# Mutating an antibody Fv against ribonuclease VapC

The target is ribonuclease VapC: MNGNRYLLDTNAIIALLQGNSQLLQLLQNADWIGISIISQLEFLAFSGLSPSDIQVFQQFLQRVEVVSLMAGDTVLIQRIIQLRQQYRLKLPDAIVAAMAIQTNAKLVTADQEFAKVSPITVISW

The starting Fv, with VH and VL each numbered sequentially: VH: QITLKESGPTLVKPTQTLTLTCTVSGFSLVFTPINWIRQPPGKALEWLGVIIDEEDKYYNAAFMSRLTITKDNSKNQVVLTMNNMDPVDTATYYCARRTLAFTDEPRFYWGQGTLVTVSS VL: DIQMTQSPSSLSASVGDRVTITCKASQDVSKWLAWYQQKPGKAPKLLIYDASTRATGVPDRFSGSGYGTDFTFTISSLQPEDIATYFCQQYYSDRLTFGQGTKLEIK

Backbone model:
């Protein structure tokens, strides 16, 4: 049982910052909240970001842990490769799924692609 | 549906403190910027300030010495406090929600406004 | 702060006329500009956002253009119900600023 540990992917971050009350209620009781470095990059890469969007996102970043991918983390790297091959995931998705496992967190996502990844617990809204 | 509604006194005497409440529905306040804007009769809109979070607020320099904006996320309320009211502060006061610009949503949702008259 | 200078301050036109209102920002605001219609006693109604995107339900006769510092709002064929004050608003910054408004009257 993962307890109240949550890893948010990009679509969950967007919904939360747009004021989704269900996600907020979920996160208010969290022991740990994280995002992948992949999700940080995906958000900041949106072509239509305004300075205000960046400011809101930076406020959010102060309250979460950003999980990094380090070249020396052999266990995480092997898990990414295994998940990608076993579940035929796109590389960004495999990284996010592997990070959810590594951090012992439930993956918060609207992406149905993760439903097939049996080692993770997926929360949608 | 997303709604914002301003409430508070409609008449305030000079030197008194004005407190207005913006009550929201259909979204969570936690990361959502809420602006306060006013309009004196027959004049342009004036931005008063914005709160994203208690640690991330900005005020119009002309009002910052007497203006405080706070959030109560559990009550879905944003509160404007403005000290030392003067007749020139007579205006309709609005709250407005800002949305993420890369989405298909309208950039701002406005409340209907509340007229505050400052007189003896 | 970013100053928004709007012209003209008032305008009188006939039904069917093309109406043009301009807004100039004191510094680059990219596309982060909106146009509003406001009738007496009412809250502002958003017509155009992101400089040129028409809000849902806004008639095709209303349009906006521009980028950076110079913006234009156009009513292609003025209708009687278009009597209102129109103003621009920048939201490039968290510190919102507004044009002083253009009062539109029908001859």
């Amino acid at each position: 049982m993962n307890g109240n540990r949550y890893l948010l992917d990009t679509n969950a971050i967007i919904a939360l910052l747009q004021g989704n009350s269900q996600l907020l209620q979920l996160l208010q009781n969290a022991d740990w909240i994280g995002i992948s470095i992949i999700s940080q990059l995906e958000f900041l890469a949106f072509s239509g970001l305004s300075p205000s969007d960046i400011q809101v996102f930076q406020q959010f970043l102060q309250r979460v842990e950003v999980v990094s991918l380090m070249a020396g983390d052999t266990v995480l790297i092997q898990r990414i490769i295994q998940l990608r091959q076993q579940y035929r995931l796109k590389l960004p998705d495999a990284i996010v799924a592997a990070m959810a496992i590594q951090t012992n967190a439930k993956l918060v996502t609207a992406d149905q692609e993760f439903a097939k990844v049996s080692p993770i617990t997926v929360i949608s809204w | 549906q997303i709604t914002l509604k301003e409430s508070g006194p409609t008449l305030v005497k000079p030197t008194q403190t004005l407190t207005l409440t913006c009550t929201v529905s259909g979204f969570s306040l936690v990361f959502t910027p809420i602006n306060w804007i006013r309009q004196p009769p027959g004049k342009a809109l004036e931005w008063l300030g914005v709160i994203i979070d208690e640690e991330d607020k900005y005020y119009n320099a002309a009002f910052m010495s007497r203006l405080t904006i706070t959030k109560d996320n559990s009550k879905n309320q944003v509160v404007l406090t403005m000290n030392n009211m003067d007749p020139v502060d007579t205006a309709t006061y609005y709250c407005a929600r800002r949305t993420l610009a890369f989405t298909d949503e309208p950039r701002f949702y406005w409340g209907q406004g509340t007229l505050v008259t400052v007189s003896s | 702060d970013i100053q928004m200078t709007q012209s003209p301050s008032s305008l009188s036109a006939s039904v069917g006329d093309r109406v043009t209102i301009t807004c100039k920002a004191s510094q680059d605001v990219s596309k982060w500009l909106a146009w509003y219609q406001q009738k007496p006693g009412k809250a502002p109604k958003l017509l155009i956002y992101d400089a040129s995107t028409r809000a849902t339900g806004v008639p095709d006769r209303f349009s906006g253009s521009g980028y950076g510092t110079d913006f234009t709002f156009t009513i292609s064929s003025l209708q009687p119900e278009d009597i209102a004050t129109y103003f621009c608003q920048q939201y490039y910054s968290d510190r919102l600023t507004f044009g002083q408004g253009t009062k539109l009257e029908i001859k």

Every structure and binding outcome here is a computational prediction rather than a measurement.

## Candidate 1: VH R98T

For the VH R98T variant, predicted affinity falls sharply relative to the parent sequence, here the starting Fv. In CDR-H3, VH Arg98 rests against target Ser52 and hydrogen-bonds to it. Threonine may be too short to do the same, though the variant yields no reliable structure.

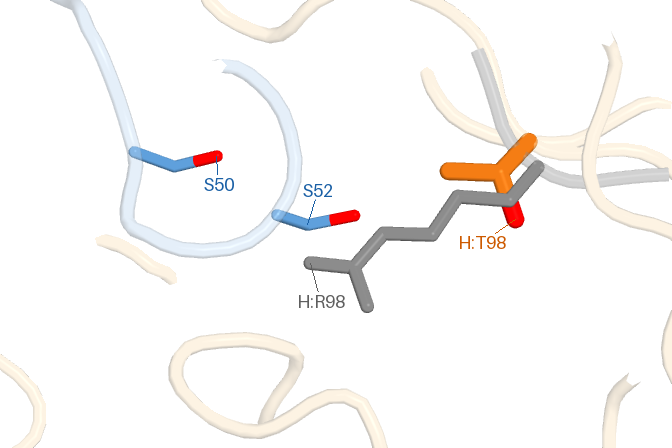
VH R98T, with the old side chain in gray, the new one in orange, and target Ser50 and Ser52 in blue. These views use one predicted model apiece and draw its polar contacts as dashes; only those that persist from model to model count as bonds in the text.

## Candidate 2: VH F31R

VH F31R is likely a major setback. VH Phe31, in CDR-H1, nestles among target Leu16, Leu17, Phe60 and Arg63. The new arginine cannot be placed with confidence, but a positive charge probably suits neither the greasy patch nor target Arg63.

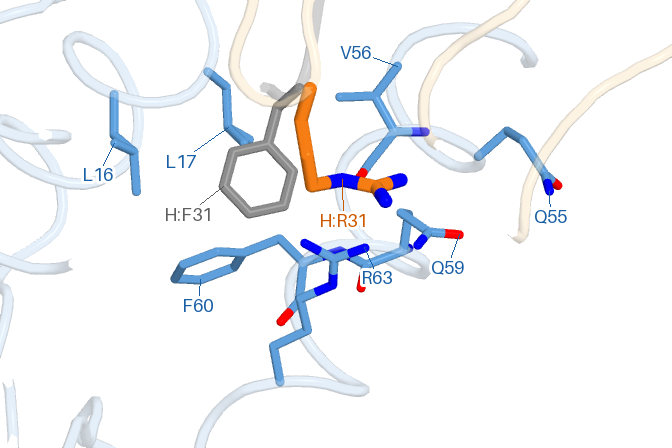
VH F31R overlaid on the parent pose, near target Leu16, Leu17, Phe60 and Arg63.

## Candidate 3: VH D53S, VH L100V, VL Y92F

The model suggests that VH D53S and L100V with VL Y92F leave affinity far lower than before. In the parent sequence, VH Asp53 forms a salt bridge with target Arg63, VH Leu100 lies against target Gln18 and Asp53, and VL Tyr92 meets target Pro51. The variant's pose is uncertain, and no single mutation can be blamed.

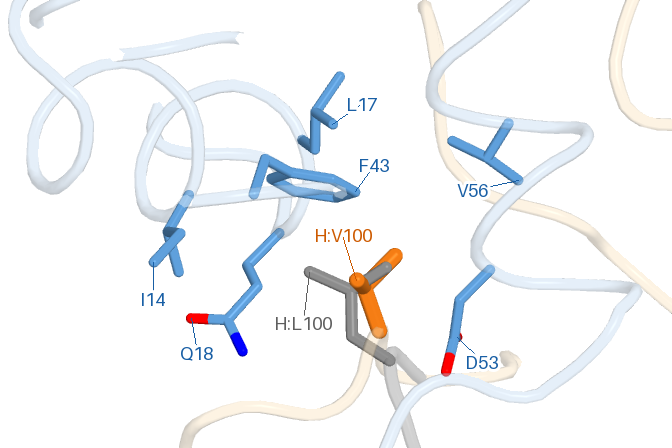
VH L100V near target Leu17, Gln18 and Asp53.

## Candidate 4: VL Y92V

Modeled here is VL Y92V, which appears to leave binding about the same. The CDR-L3 tyrosine leans on target Pro51, whereas valine only grazes Pro51 and Ser52, suggesting that the ring contributes little. The parent sequence stays.

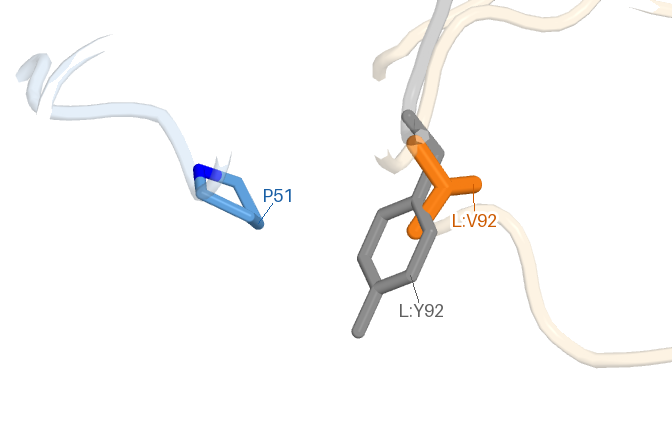
VL Y92V beside target Pro51.

## Candidate 5: VH A101I

Under VH A101I, predicted binding is much worse. The backbone of VH Ala101, in CDR-H3, hydrogen-bonds to target Asp53. A bulky, branched isoleucine may prevent that close approach, although there is no dependable structure to confirm it.

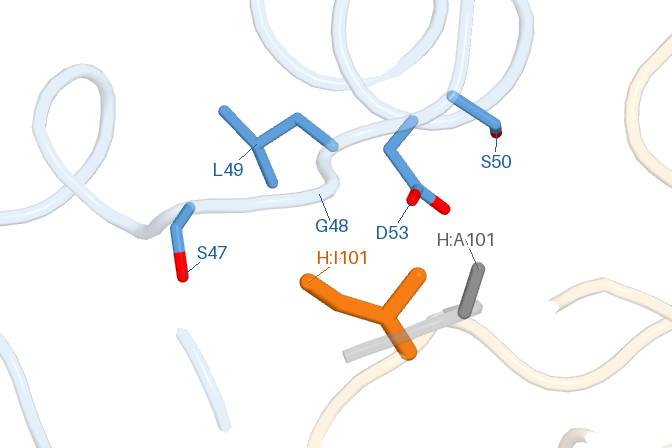
VH A101I near target Gly48, Ser50 and Asp53.

## Candidate 6: VL W32L

For the VL W32L variant, computed affinity falls. The broad ring of VL Trp32, in CDR-L1, covers target Gly48, Leu49 and Ser50, while leucine reaches only Ser50.

The effect seems to spread into CDR-H3. VH Arg98 switches its hydrogen bond from target Ser52 to Ser50, and VH Ala101 and Phe102 lose their hold on target Asp53.

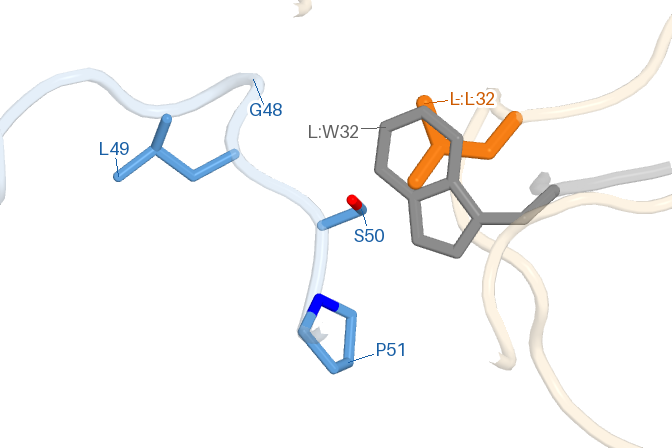
VL W32L against the target loop from Gly48 to Pro51.

## Candidate 7: VH R98L

VH R98L is likely a large step backward. Leucine's side chain cannot reproduce the arginine's hydrogen bond to target Ser52, and no convincing complex emerges. Since polar threonine also fares badly, arginine's length or charge may be what matters.

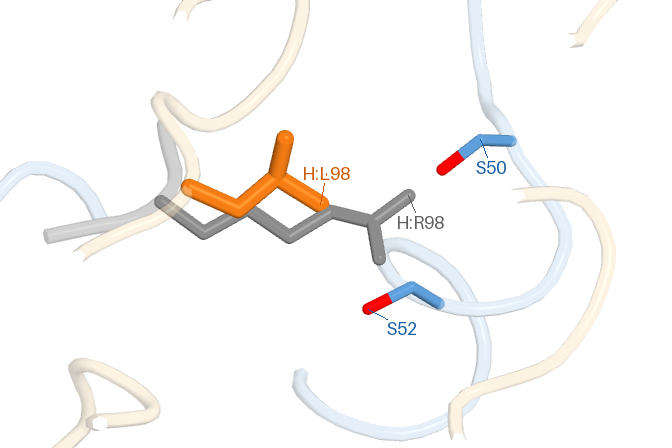
VH R98L near target Ser50 and Ser52.

## Candidate 8: VH A101S

The model suggests that VH A101S leaves affinity higher than before. Serine keeps the backbone hydrogen bond to target Asp53 and adds a hydrogen bond to target Ser50. It seems small enough to fit where isoleucine does not, with a hydroxyl that suits these polar neighbors. This becomes the parent sequence.

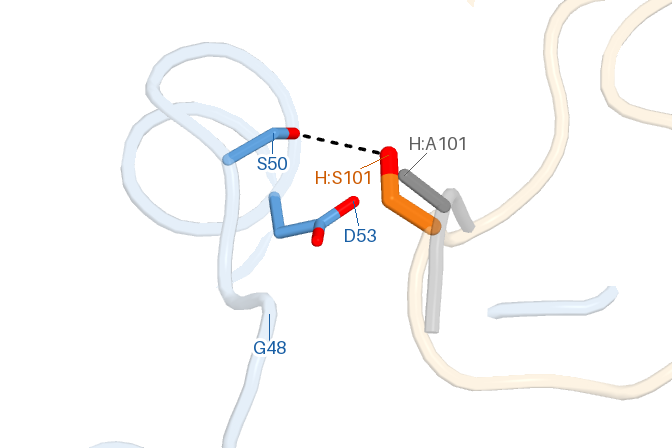
VH A101S with target Gly48, Ser50 and Asp53.

## Candidate 9: VH S28Y, VL W32T, VL Y92L

Modeled together, VH S28Y, VL W32T and VL Y92L appear to impair binding severely. Beforehand, VH Ser28 bonds backbone to backbone with target Gly19, VL Trp32 covers target Gly48 and Ser50, and VL Tyr92 touches target Pro51. The new contacts are unresolved. Losing the tryptophan is a plausible contributor, given candidate 6.

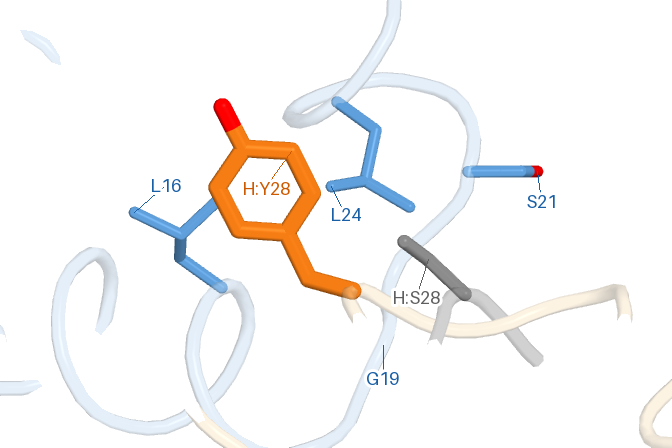
VH S28Y near target Gly19, Ser21 and Leu24.

## Candidate 10: VH S28G, F31V, I52V

Under VH S28G, F31V and I52V, binding is expected to be far worse. Each mutation trims a contacting residue: VH Ser28 at target Gly19, VH Phe31 at the hydrophobic patch, and VH Ile52 at target Gln55. Lost packing may explain the drop, but the model settles on no clear arrangement.

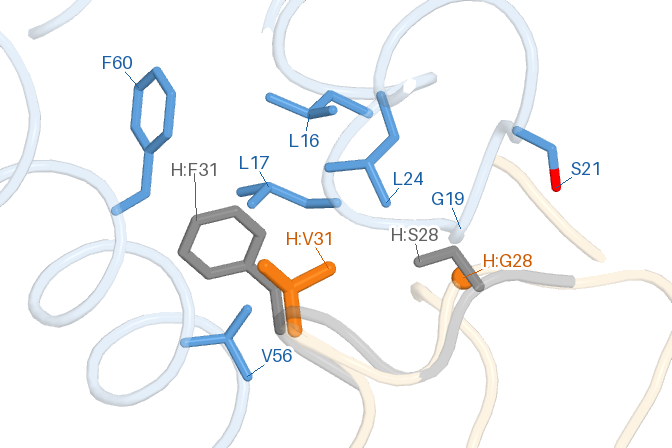
VH F31V and S28G overlaid on the parent pose, near target Leu16, Leu17, Gly19 and Phe60.

## Candidate 11: VH E55D, F102I

With VH E55D and F102I, predicted affinity rises. Like the phenylalanine it replaces in CDR-H3, VH Ile102 sits against target Ile14, Phe43, Phe46 and Leu49, so this hydrophobic cluster seems not to require a ring. Packing against target Asp53 gives way to a backbone hydrogen bond.

VH position 55, in CDR-H2, has no persistent target contact before or after. That points toward F102I without isolating it, and both mutations join the parent sequence.

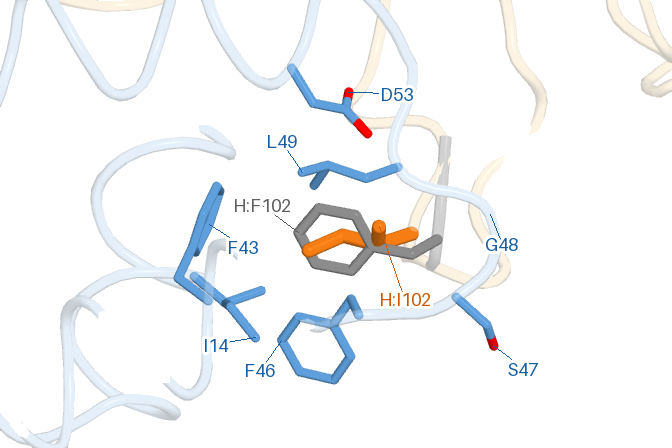
VH F102I among target Ile14, Phe43, Phe46 and Leu49.

## Candidate 12: VH R98E, VL W32F

VH R98E with VL W32F is likely a serious setback. VH Glu98 hydrogen-bonds to target Ser52, where the parent's arginine now only packs. The smaller VL Phe32 keeps target Ser50 but loses Gly48, and VH Ser101 loses its bond to target Ser50. Either reduced loop coverage or a negative charge near target Asp53 could be responsible.

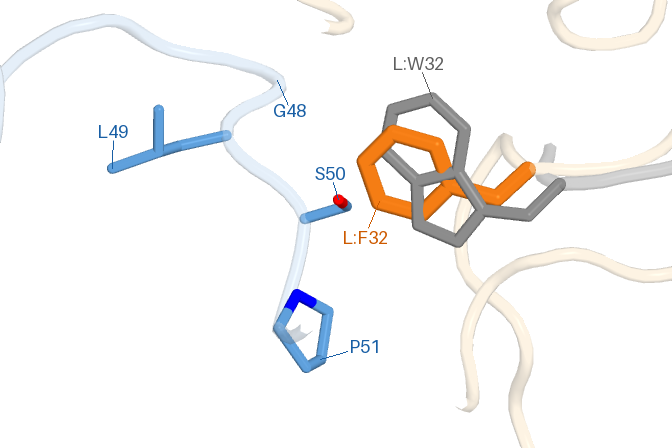
VL W32F beside target Gly48, Leu49 and Ser50.

## Candidate 13: VH V30E, R98E

The model suggests that VH V30E and R98E leave affinity much lower. VH Glu30 keeps the valine's contact with target Leu24 and adds a salt bridge to Arg63, while VH Glu98 again bonds to target Ser52. VH Ser101 trades its bond to the target Ser50 side chain for bonds to Asp53 and the nearby backbone.

These favorable-looking contacts do not explain the drop, though every variant lacking VH Arg98 so far fares badly.

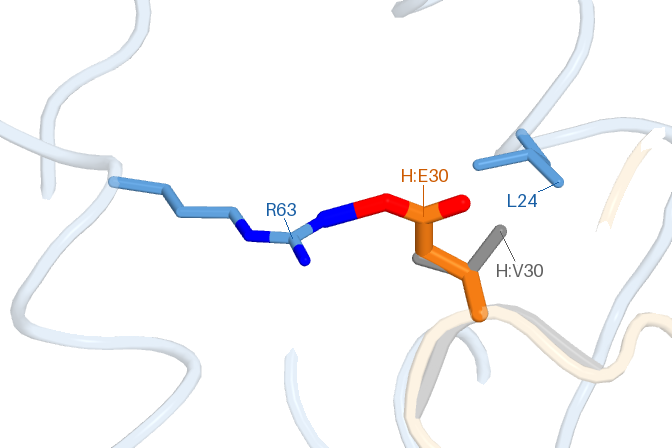
VH V30E with target Leu24 and Arg63.

## Candidate 14: VH L29V, P33V, D56L

This candidate combines VH L29V, P33V and D56L, which appear to enhance modeled binding. In CDR-H2, VH Leu56 gives up the aspartate's hydrogen bond to target Gln59 and lies against both Gln55 and Gln59. Glutamine has a nonpolar stretch behind its amide, which may suit leucine.

In CDR-H1, VH Val33 only brushes target Ser52 and Val56, whereas proline rests on Val56, and VH position 29 makes no lasting target contact either way. Credit cannot be divided, and all three mutations enter the parent sequence.

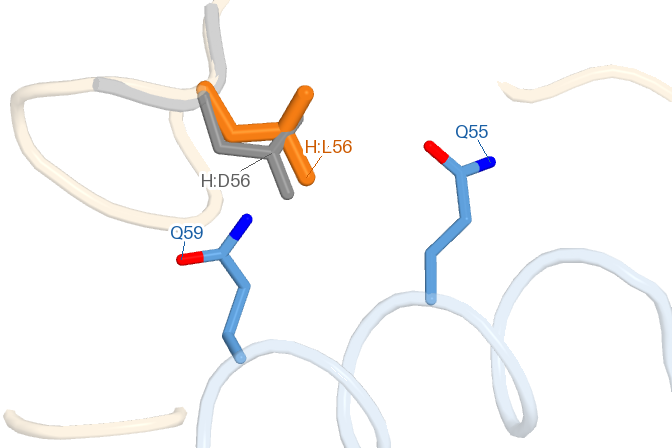
VH D56L beside target Gln55 and Gln59.

## Candidate 15: VH F27I, VH D55K, VL D94L

Under VH F27I, VH D55K and VL D94L, predicted binding is essentially unaffected. VH Ile27 preserves the contact with target Gly19, and VH position 55 remains peripheral. VL Asp94 hydrogen-bonds to target Ser52 and Gln55, whereas leucine packs against both and bonds to Ser52 through its backbone. Gains and losses may cancel, and the parent sequence stays.

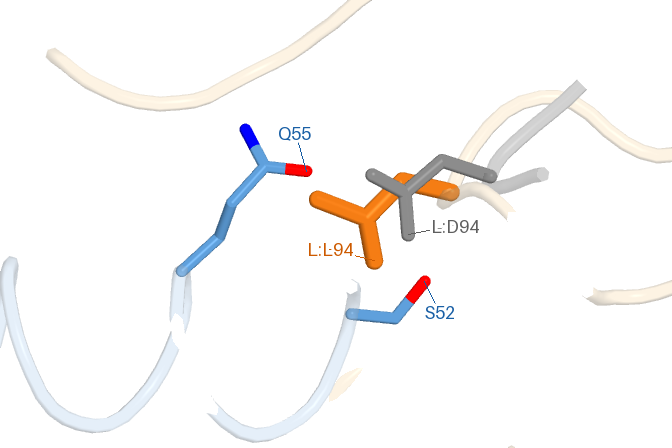
VL D94L with target Ser52 and Gln55.

## Candidate 16: VH S28A, L100N, T103R

For the variant carrying VH S28A, L100N and T103R, computed affinity falls steeply. In the parent sequence, VH Ser28 pairs with target Gly19, while VH Leu100 and Thr103 grip target Gln18. Asparagine sacrifices hydrophobic surface and arginine may crowd the site, but without a trustworthy pose these remain guesses.

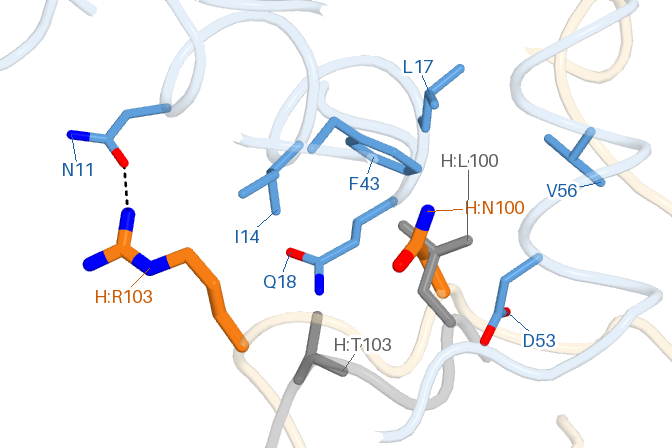
VH L100N and T103R near target Ile14, Leu17 and Gln18.

## Candidate 17: VH R97Y, VH T103Y, VL Y92L

VH R97Y and T103Y with VL Y92L are likely a substantial setback. VH Tyr97 retains the hydrogen bond to the target Gln18 backbone, and VL Leu92 still meets target Pro51. VH Tyr103 lies against target Ile14 and Gln18 but lacks the threonine's hydrogen bond to Gln18.

Bonds from VH Ser101 to target Ser50 and from VL Asp94 to target Gln55 also disappear. Added packing seemingly fails to repay the lost polar contacts.

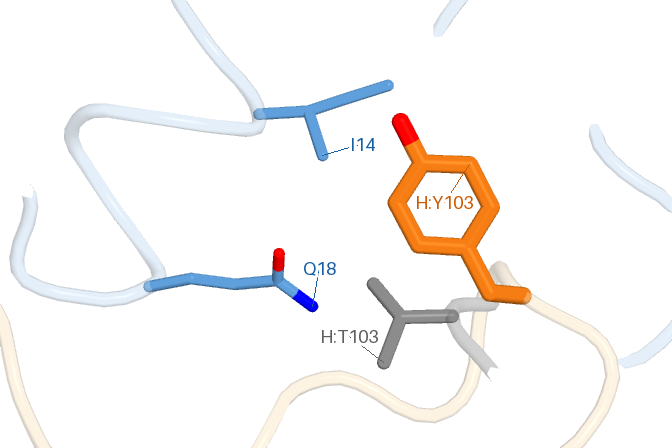
VH T103Y with target Ile14 and Gln18.

## The resulting design

Candidate 14 is the best overall, with predicted binding far better than the starting Fv's. It carries VH L29V, P33V, E55D, D56L, A101S and F102I, with VL unchanged.

Its sequence: VH: QITLKESGPTLVKPTQTLTLTCTVSGFSVVFTVINWIRQPPGKALEWLGVIIDEDLKYYNAAFMSRLTITKDNSKNQVVLTMNNMDPVDTATYYCARRTLSITDEPRFYWGQGTLVTVSS VL: DIQMTQSPSSLSASVGDRVTITCKASQDVSKWLAWYQQKPGKAPKLLIYDASTRATGVPDRFSGSGYGTDFTFTISSLQPEDIATYFCQQYYSDRLTFGQGTKLEIK

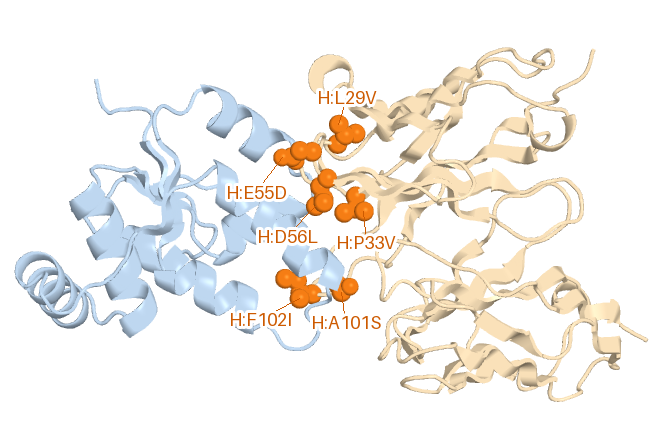
The final complex, with the target in pale blue, the Fv in pale orange and the mutated side chains as orange spheres.

## What VapC wants from a binder

The predictions favor hydrophobic side chains at two patches: VH Phe31 against target Leu16, Leu17 and Phe60, and VH Ile102 against target Ile14, Phe43, Phe46 and Leu49. They also favor a broad tryptophan at VL 32 over the target loop, a small hydrogen-bonding serine at VH 101, and arginine at VH 98 beside target Ser52.

Evidence from combined mutations is less direct. It supports keeping VH Ser28, Arg97, Leu100 and Thr103 around target Gln18 and Gly19, VH Asp53 opposite target Arg63, and VH Leu56 along target Gln55 and Gln59. VL 92 appears more forgiving, since it accepts valine.

The changes to avoid, according to the predictions, are replacing VH Arg98, putting a positive charge at VH 31, adding branched bulk at VH 101 and shrinking VL Trp32.